Designing a helical minibinder for a nucleotidyl transferase domain

The target is a polymerase nucleotidyl transferase domain-containing protein from Chitinophagaceae. Its site spans a helix, a neighboring strand and the residues that follow that strand.

Target sequence: MEIKDFNSLQTYFRKERIFDQYGLDQIGVFGSLARGERFHDIDLMIDSPVSVEVLLRLQQKMETDLQTPVDIMLKDLAEPIILFRAMKDVKYATRD

The starting binder has 72 residues and meets the site with its first and third helices.

Starting sequence: SPAPRPYQAEDLIALVRRILEEDEKVNPSDRRRLISALSSLEKTDPNSPAYRPQLRYLFRLVMEVERRRRAQ

This is the structural model for those sequences.
């Protein structure tokens, strides 16, 4: 499946049941993709209390399915300046 | 959102140890980086301002190492 923008990424998450499969309530999307610009990777912000192993499996699945690098930021671990910048752009994908 | 809790650190530490112990196809350089980062984190007081940056580094390193392993 080819991802073009935030809406197509949210459609992918819903089609693949990502929220249920990985125990996520929401997925923040930021960076070039969220801004509607040309992008070379997918930047995700995770604030759900899931294990690192779950996040590793999510990265593997998405990179395999989408053939695009997926970078995961844990909101609780993010460097403050980087988080501040990401929050300006973030759009939240949800199950519904 | 609150600061990282011991549970999150323990999950990451346990994952790194399992990777190192199971002799996965991690290249020697990445293996050394994981050992060094894990050792540094375990020697750092969790209440120190240095702890969160080291935990963040270990998290990023694990994700990069596993990506490289998948790509070989």

All structures and effects on binding here are a model's predictions, presumably reasonable but not measured. Each design adds mutations to the template, meaning the best binder so far, and is compared with it. Residues belong to the binder unless marked as the target's.

The first design combines Arg18 to Gln, Arg67 to Gln and Arg70 to Lys, and is a far poorer predicted binder. Arg18 gives up a salt bridge to target Glu53. Arg67 pairs with target Glu63 and Asp71 and hydrogen bonds to the backbone of target Val70, whereas neutral Gln reaches only Glu63. Lys70 stays against target Gln60 but loses arginine's bonds to target Gln59 and Glu63. Lost charge pairing is a likely cause.

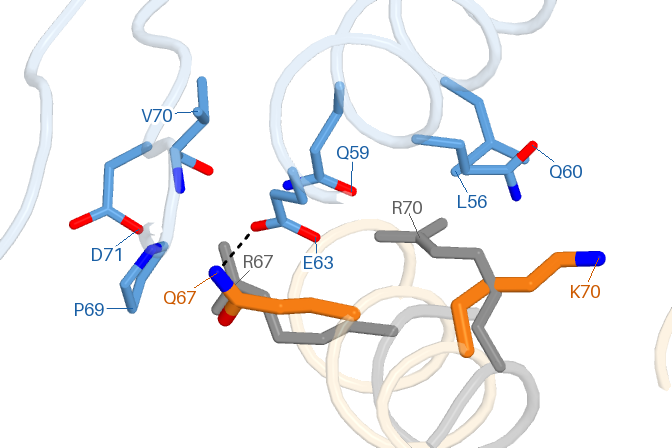
Arg67 to Gln and Arg70 to Lys near target Gln59, Gln60, Glu63 and Asp71, with old side chains gray, new ones orange and target residues blue. Throughout, dashed lines are the polar contacts of just the one model drawn; some don't hold up in repeat predictions, and the text doesn't count them.

With Pro2 to Arg, Leu15 to Phe and Leu55 to Phe, predicted affinity is lower. Phe15 extends from target Val52 to Glu53 and Leu56, and Phe55 still rests on target Leu77. However, Phe59 loses touch with target Ile72, so the added bulk may disturb the fit nearby.

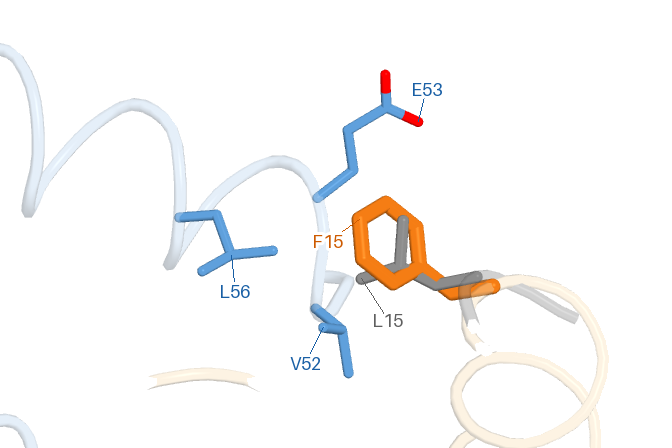
Leu15 to Phe beside target Val52, Glu53 and Leu56.

Pro4 to Arg, Leu12 to Thr and Leu55 to Val leave the ranking essentially unchanged. Val55 still reaches target Leu77, while Thr12 only grazes target Val52. New contacts from Tyr7, Gln8 and Asp11 may compensate. The template is kept.

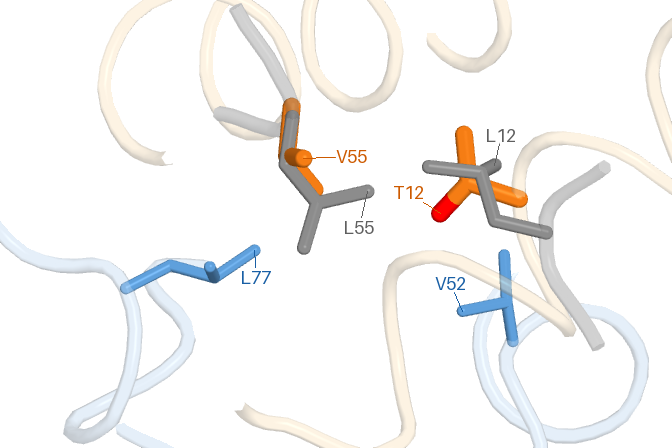
Leu55 to Val and Leu12 to Thr with target Leu77 and Val52.

Leu12 to Lys, Arg52 to Tyr and Arg67 to Lys together rank far worse, and the model cannot place the binder reliably. The mutations put a charge where leucine met target Val52 and remove arginines that bond to the target's backbone at Asp76 and Val70. Any of these could contribute.

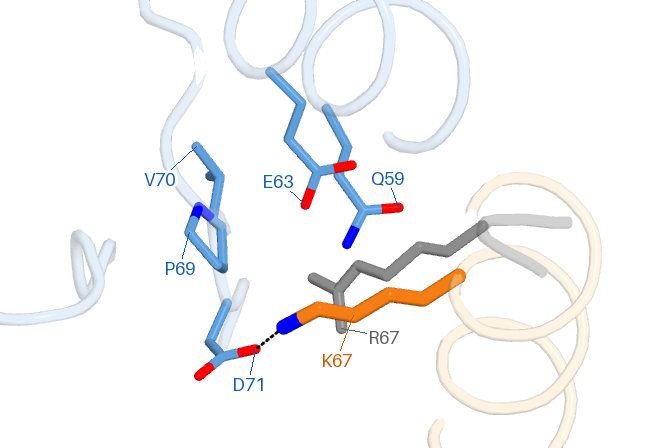
Arg67 to Lys near target Glu63, Val70 and Asp71.

A design with Ser1 to Asn, Leu12 to Phe and Phe59 to Gly is predicted to diminish binding greatly, again with no dependable binding mode. In the template, Phe59 covers the target's Val52, Leu55, Ile72 and Leu74. Glycine offers this hydrophobic patch no side chain and also tends to destabilize helices.

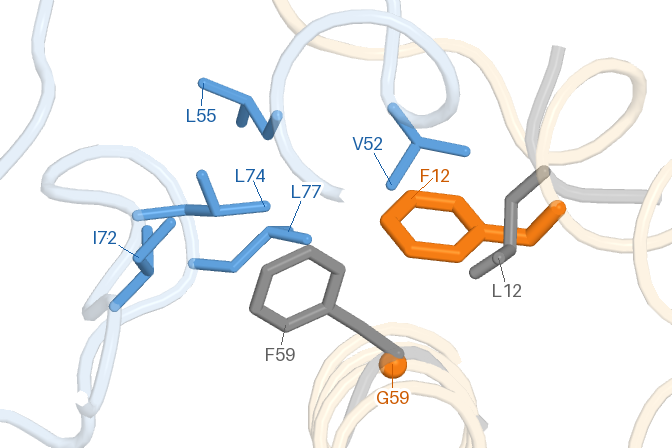
Phe59 to Gly and Leu12 to Phe with target Val52, Leu55, Ile72 and Leu74.

Ser1 to Ala, Leu12 to Ser and Arg70 to Met make a much poorer predicted binder. Ser12 scarcely reaches target Val52. Met70 lies against target Gln60 but cannot reproduce the hydrogen bond to target Gln59 or the salt bridge to target Glu63, which suggests that length alone is not enough here.

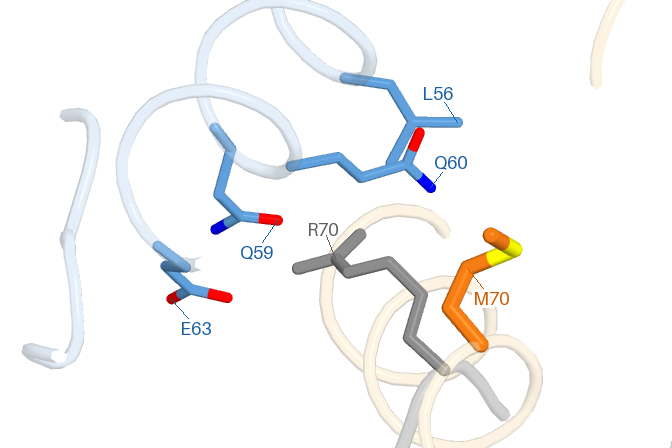
Arg70 to Met near target Gln59, Gln60 and Glu63.

Predicted affinity is lower with Ser1 to Thr, Pro2 to Met and Leu12 to Tyr. The first two positions have no lasting contact with the target, and Tyr12 meets target Val52 as leucine does. The contacts do not explain the decline.

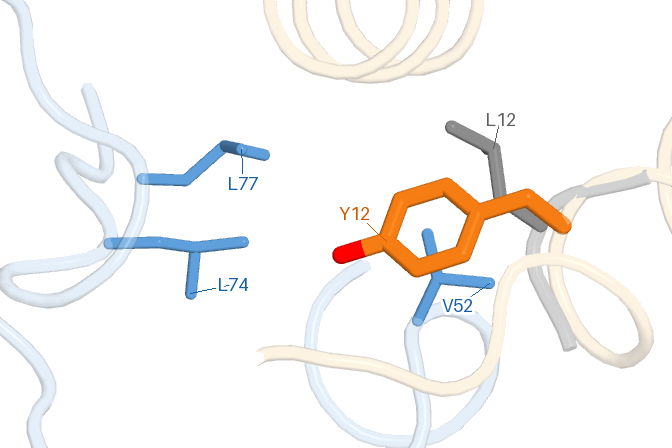
Leu12 to Tyr with target Val52, Leu74 and Leu77.

Pro4 to Arg, Leu15 to Ser and Leu20 to Ile give a better predicted binder. Ser15 keeps the contact with target Val52 despite its small size, while Arg4 and Ile20 do not steadily engage the target. Replacing proline may help the first helix form, but the same mutation appeared earlier without a net gain, so the cause is unclear. All three mutations enter the template.

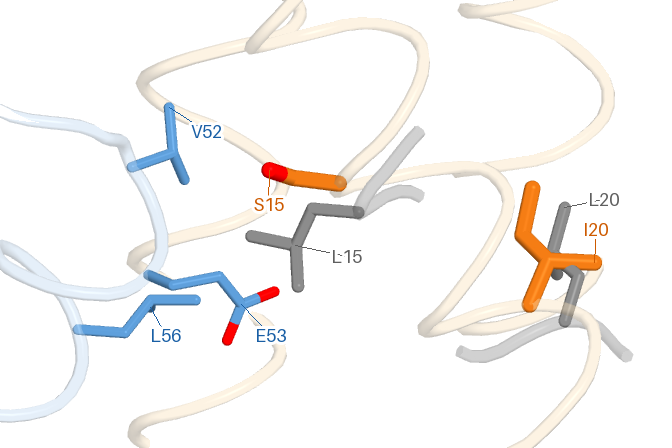
Leu15 to Ser and Leu20 to Ile, with target Val52, Glu53 and Leu56.

The design with Leu12 to Thr, Glu24 to Pro and Ser36 to Asp ranks worse. Thr12 again has little hold on target Val52, and Arg67 lies less closely against target Glu63. Since Thr12 was tolerated before, the two mutations away from the interface may share the cost by affecting the binder's fold.

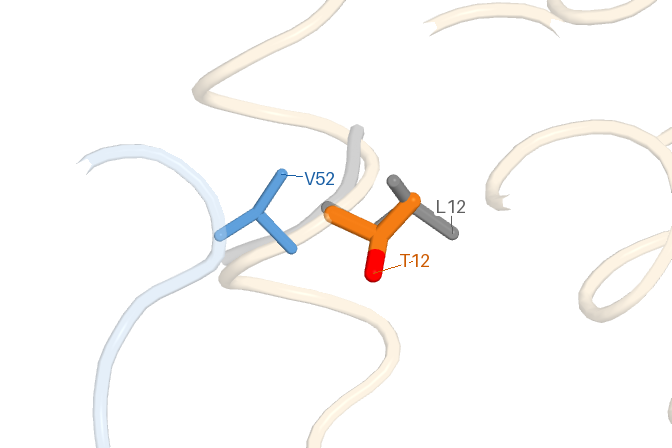
Leu12 to Thr beside target Val52.

Ser39 to Ala, Tyr51 to Phe and Arg52 to Thr have no clear effect on predicted affinity and are not kept. Positions 39 and 51 lie outside the interface. Thr52 gives up the hydrogen bond to the backbone of target Asp76 and only brushes target Leu77, so that bond appears dispensable.

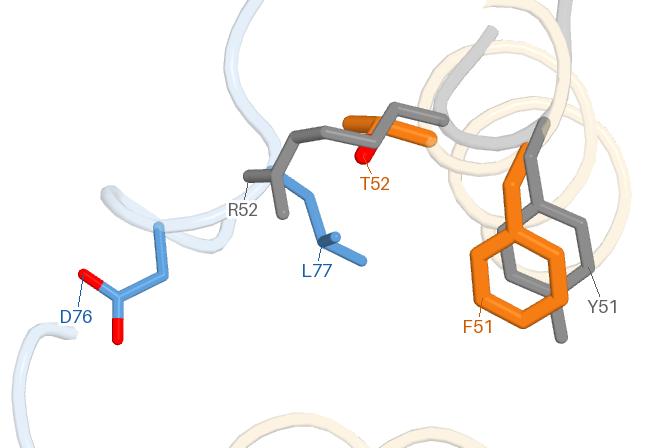
Arg52 to Thr and Tyr51 to Phe, with target Asp76 and Leu77.

Arg5 to Val, Leu55 to Val and Val65 to Ala produce a design that ranks level with the template, which stays. Of these positions only 55 touches the target, and valine once more preserves its contact with target Leu77. A smaller aliphatic side chain seems sufficient there.

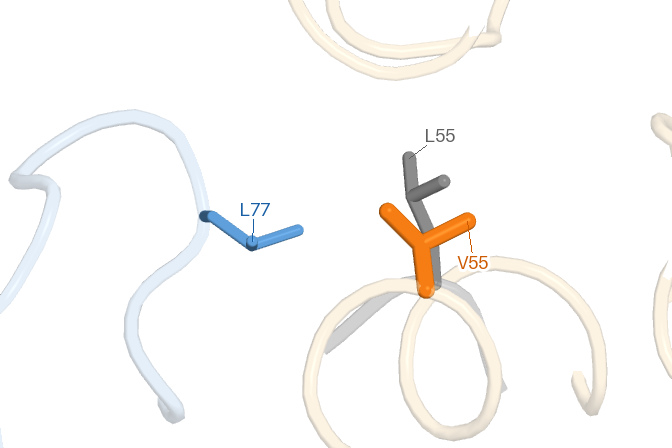
Leu55 to Val beside target Leu77.

Asp11 to Ala, Arg56 to Leu and Arg67 to Glu are predicted to diminish binding sharply. The binder shifts, and hydrogen bonds to the target's backbone at Val52, Leu77 and Val70 disappear. Leu12 and Phe59 also lose hydrophobic contacts. Glu67 brings negative charge to a position that faced target Glu63 and Asp71, so repulsion plausibly contributes.

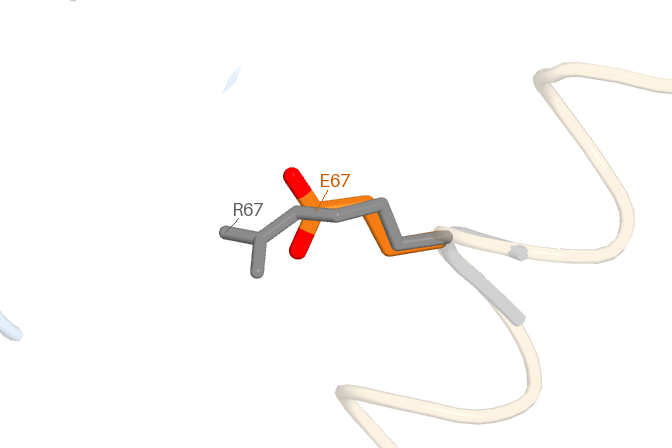
Arg67 to Glu, with the old binder laid onto the new pose and no target residue near enough to draw.

With Leu12 to Val, Phe59 to Ile and Arg70 to Thr, the design ranks far worse. Val12 still meets target Val52, but Ile59 retains only target Leu74 from the broad patch that the ring covered. Thr70 loses the bonds to target Gln59 and Glu63. New polar contacts from Arg56, Met63 and Arg67 apparently cannot make up the difference.

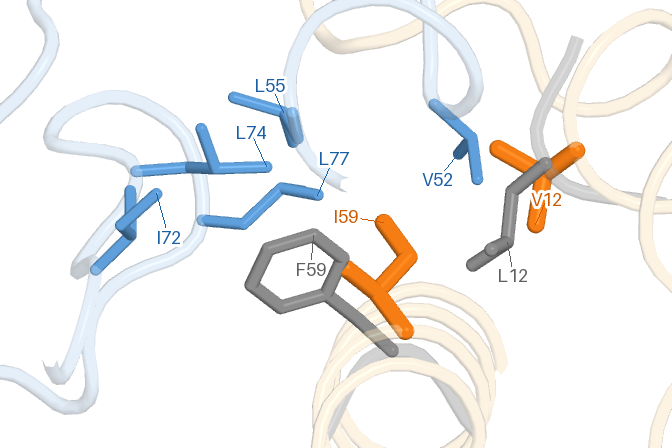
Phe59 to Ile and Leu12 to Val with target Val52, Leu55, Ile72, Leu74 and Leu77.

Predicted affinity is much lower with Arg56 to Lys, Phe59 to Tyr and Met63 to Gln. Lys56 loses the hydrogen bond to the backbone of target Leu77. Tyr59 and Gln63 both bond to the backbone of target Ile72, but abandon nonpolar contacts, including those of Phe59 with target Val52 and Leu55 and of Met63 with target Leu55 and Leu56. Hydrogen bonds seem a poor exchange for hydrophobic burial in this patch.

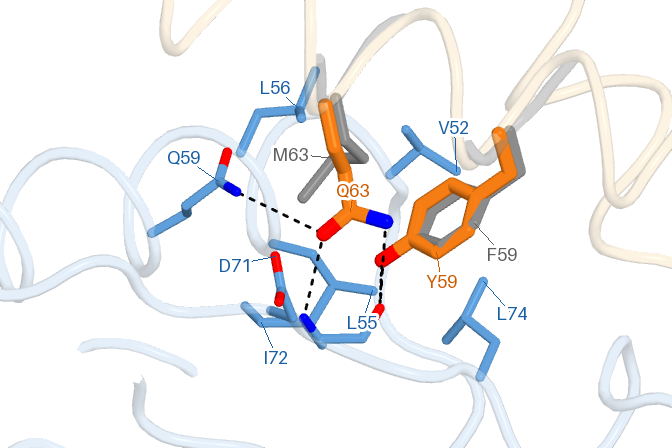
Phe59 to Tyr and Met63 to Gln among target Leu55, Leu56, Gln59, Ile72 and Leu74.

Ser15 to Lys, Arg52 to Tyr and Arg70 to Leu yield a poorer predicted binder. Lys15 gains a salt bridge to target Glu53, and Tyr52 trades a backbone hydrogen bond for contact with target Leu77. Leu70 keeps only target Gln60, and its missing polar bonds may outweigh the new ion pair.

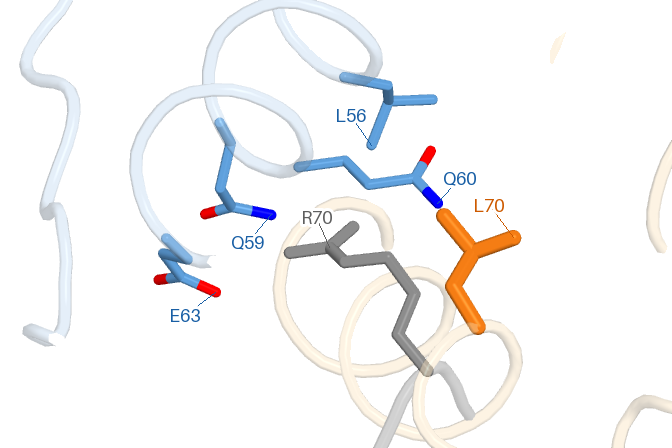
Arg70 to Leu near target Gln59, Gln60 and Glu63.

A design carrying Tyr7 to Phe, Leu55 to Glu and Arg56 to Met ranks far worse. Phe7 spreads beyond target Leu74 to Val52, Asp76 and Leu77. Yet Glu55 sets a carboxylate against nonpolar target Leu77, near the target's acidic Asp76 and Glu79, while Met56 removes a positive charge and a backbone hydrogen bond. This mismatch probably offsets the extra contacts.

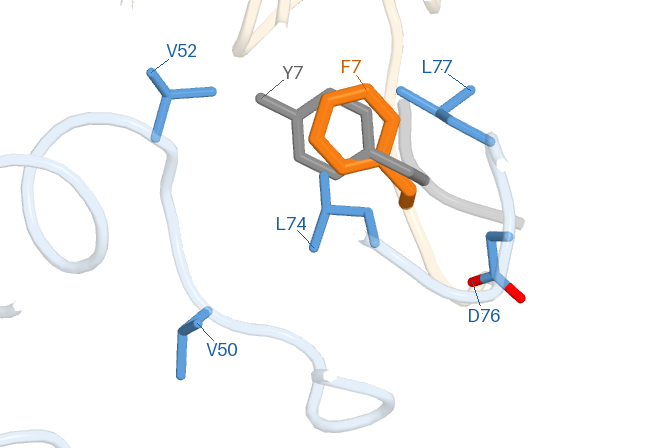
Tyr7 to Phe with target Val52, Leu74, Asp76 and Leu77.

Arg5 to Val, Gln8 to Ile and Asn27 to Ser are predicted to boost binding. Positions 5 and 8 previously had no stable contact with the target. Now both cover target Leu77, and Ile8 also meets target Asp76, which gains a salt bridge from Arg4 and a hydrogen bond from the backbone of Ser1. Arg56 and Phe59 no longer lean on that leucine. Val5 made no such contact in an earlier design, so it may need Ile8 alongside it. All three mutations join the template, including Ser27 outside the interface.

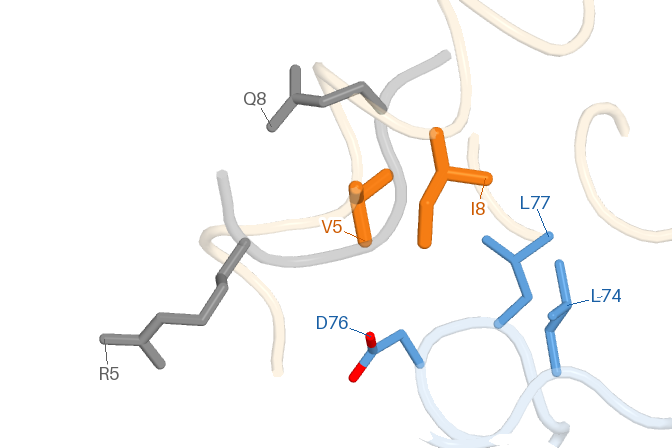
Gln8 to Ile and Arg5 to Val with target Leu74, Asp76 and Leu77.

Leu12 to Met, Glu66 to Leu and Arg70 to Lys make a poorer predicted binder. Met12 only skims target Val52 and Leu77, and Leu66 meets target Leu56 as glutamate does. Lys70 finds hydrogen bonds to target Thr64 and the backbone of target Gln60, but leaves target Gln59 and Glu63. Arginine's broad guanidinium group may be better at spanning that pair.

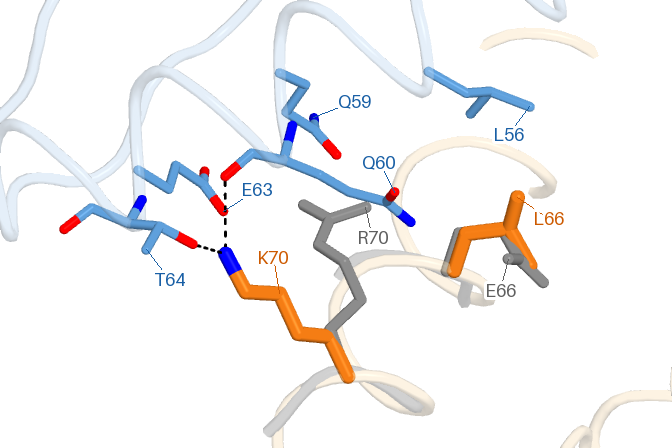
Arg70 to Lys and Glu66 to Leu near target Leu56, Gln59, Gln60, Glu63 and Thr64.

Leu12 to Thr, Ser39 to Ala and Arg56 to Asn leave predicted affinity about the same and are not adopted. Thr12 loosens contact with target Val52, and Asn56 touches target Leu77 without the backbone hydrogen bond. Arg52, Pro53 and Phe59 pick up contacts with target Leu77, Glu79 and Val52, respectively. Arg56 thus seems replaceable, at least in this template.

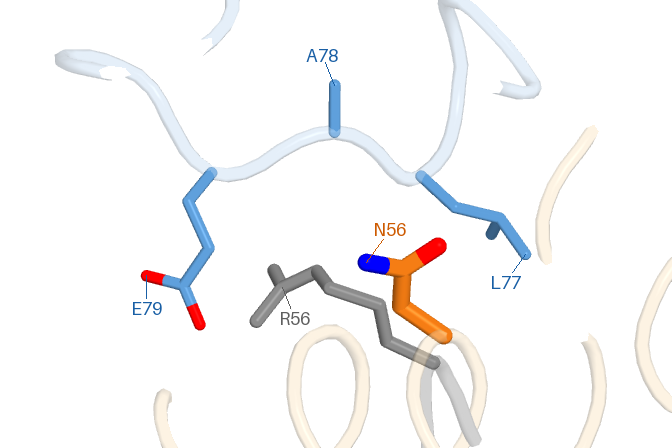
Arg56 to Asn near target Leu77, Ala78 and Glu79.

The best design is therefore the standing template, with Pro4 to Arg, Arg5 to Val, Gln8 to Ile, Leu15 to Ser, Leu20 to Ile and Asn27 to Ser. It ranks better than the start, and its interface is modelled with confidence.

Final sequence: SPARVPYIAEDLIASVRRIIEEDEKVSPSDRRRLISALSSLEKTDPNSPAYRPQLRYLFRLVMEVERRRRAQ

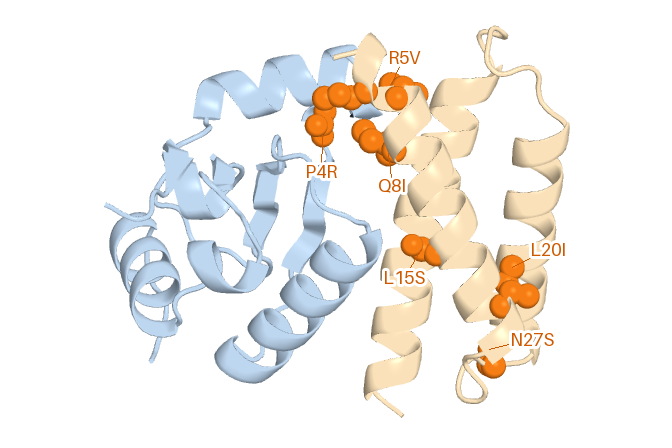
The final complex, with the target pale blue, the binder pale orange and side chains that differ from the start as orange spheres.

The predictions favor a hydrophobic center with positive charge at its edges, although no mutation was tested alone. Phe59 and Met63 cover the target's Leu55, Leu56, Ile72 and Leu74. Arg67 and Arg70 engage the target's Gln59, Glu63 and Asp71, and every design replacing either ranks worse, even with lysine. At the other end, aliphatic residues at 5, 8 and 55 suit target Leu77, with Arg4 pairing with target Asp76. Leucine is the safest choice at 12, opposite target Val52, though threonine can be tolerated, and positions 52 and 56 allow some variation. The changes to avoid are smaller or more polar side chains at 59, a polar one at 63, acids at 55 or 67, and aromatic bulk at 12 or 15.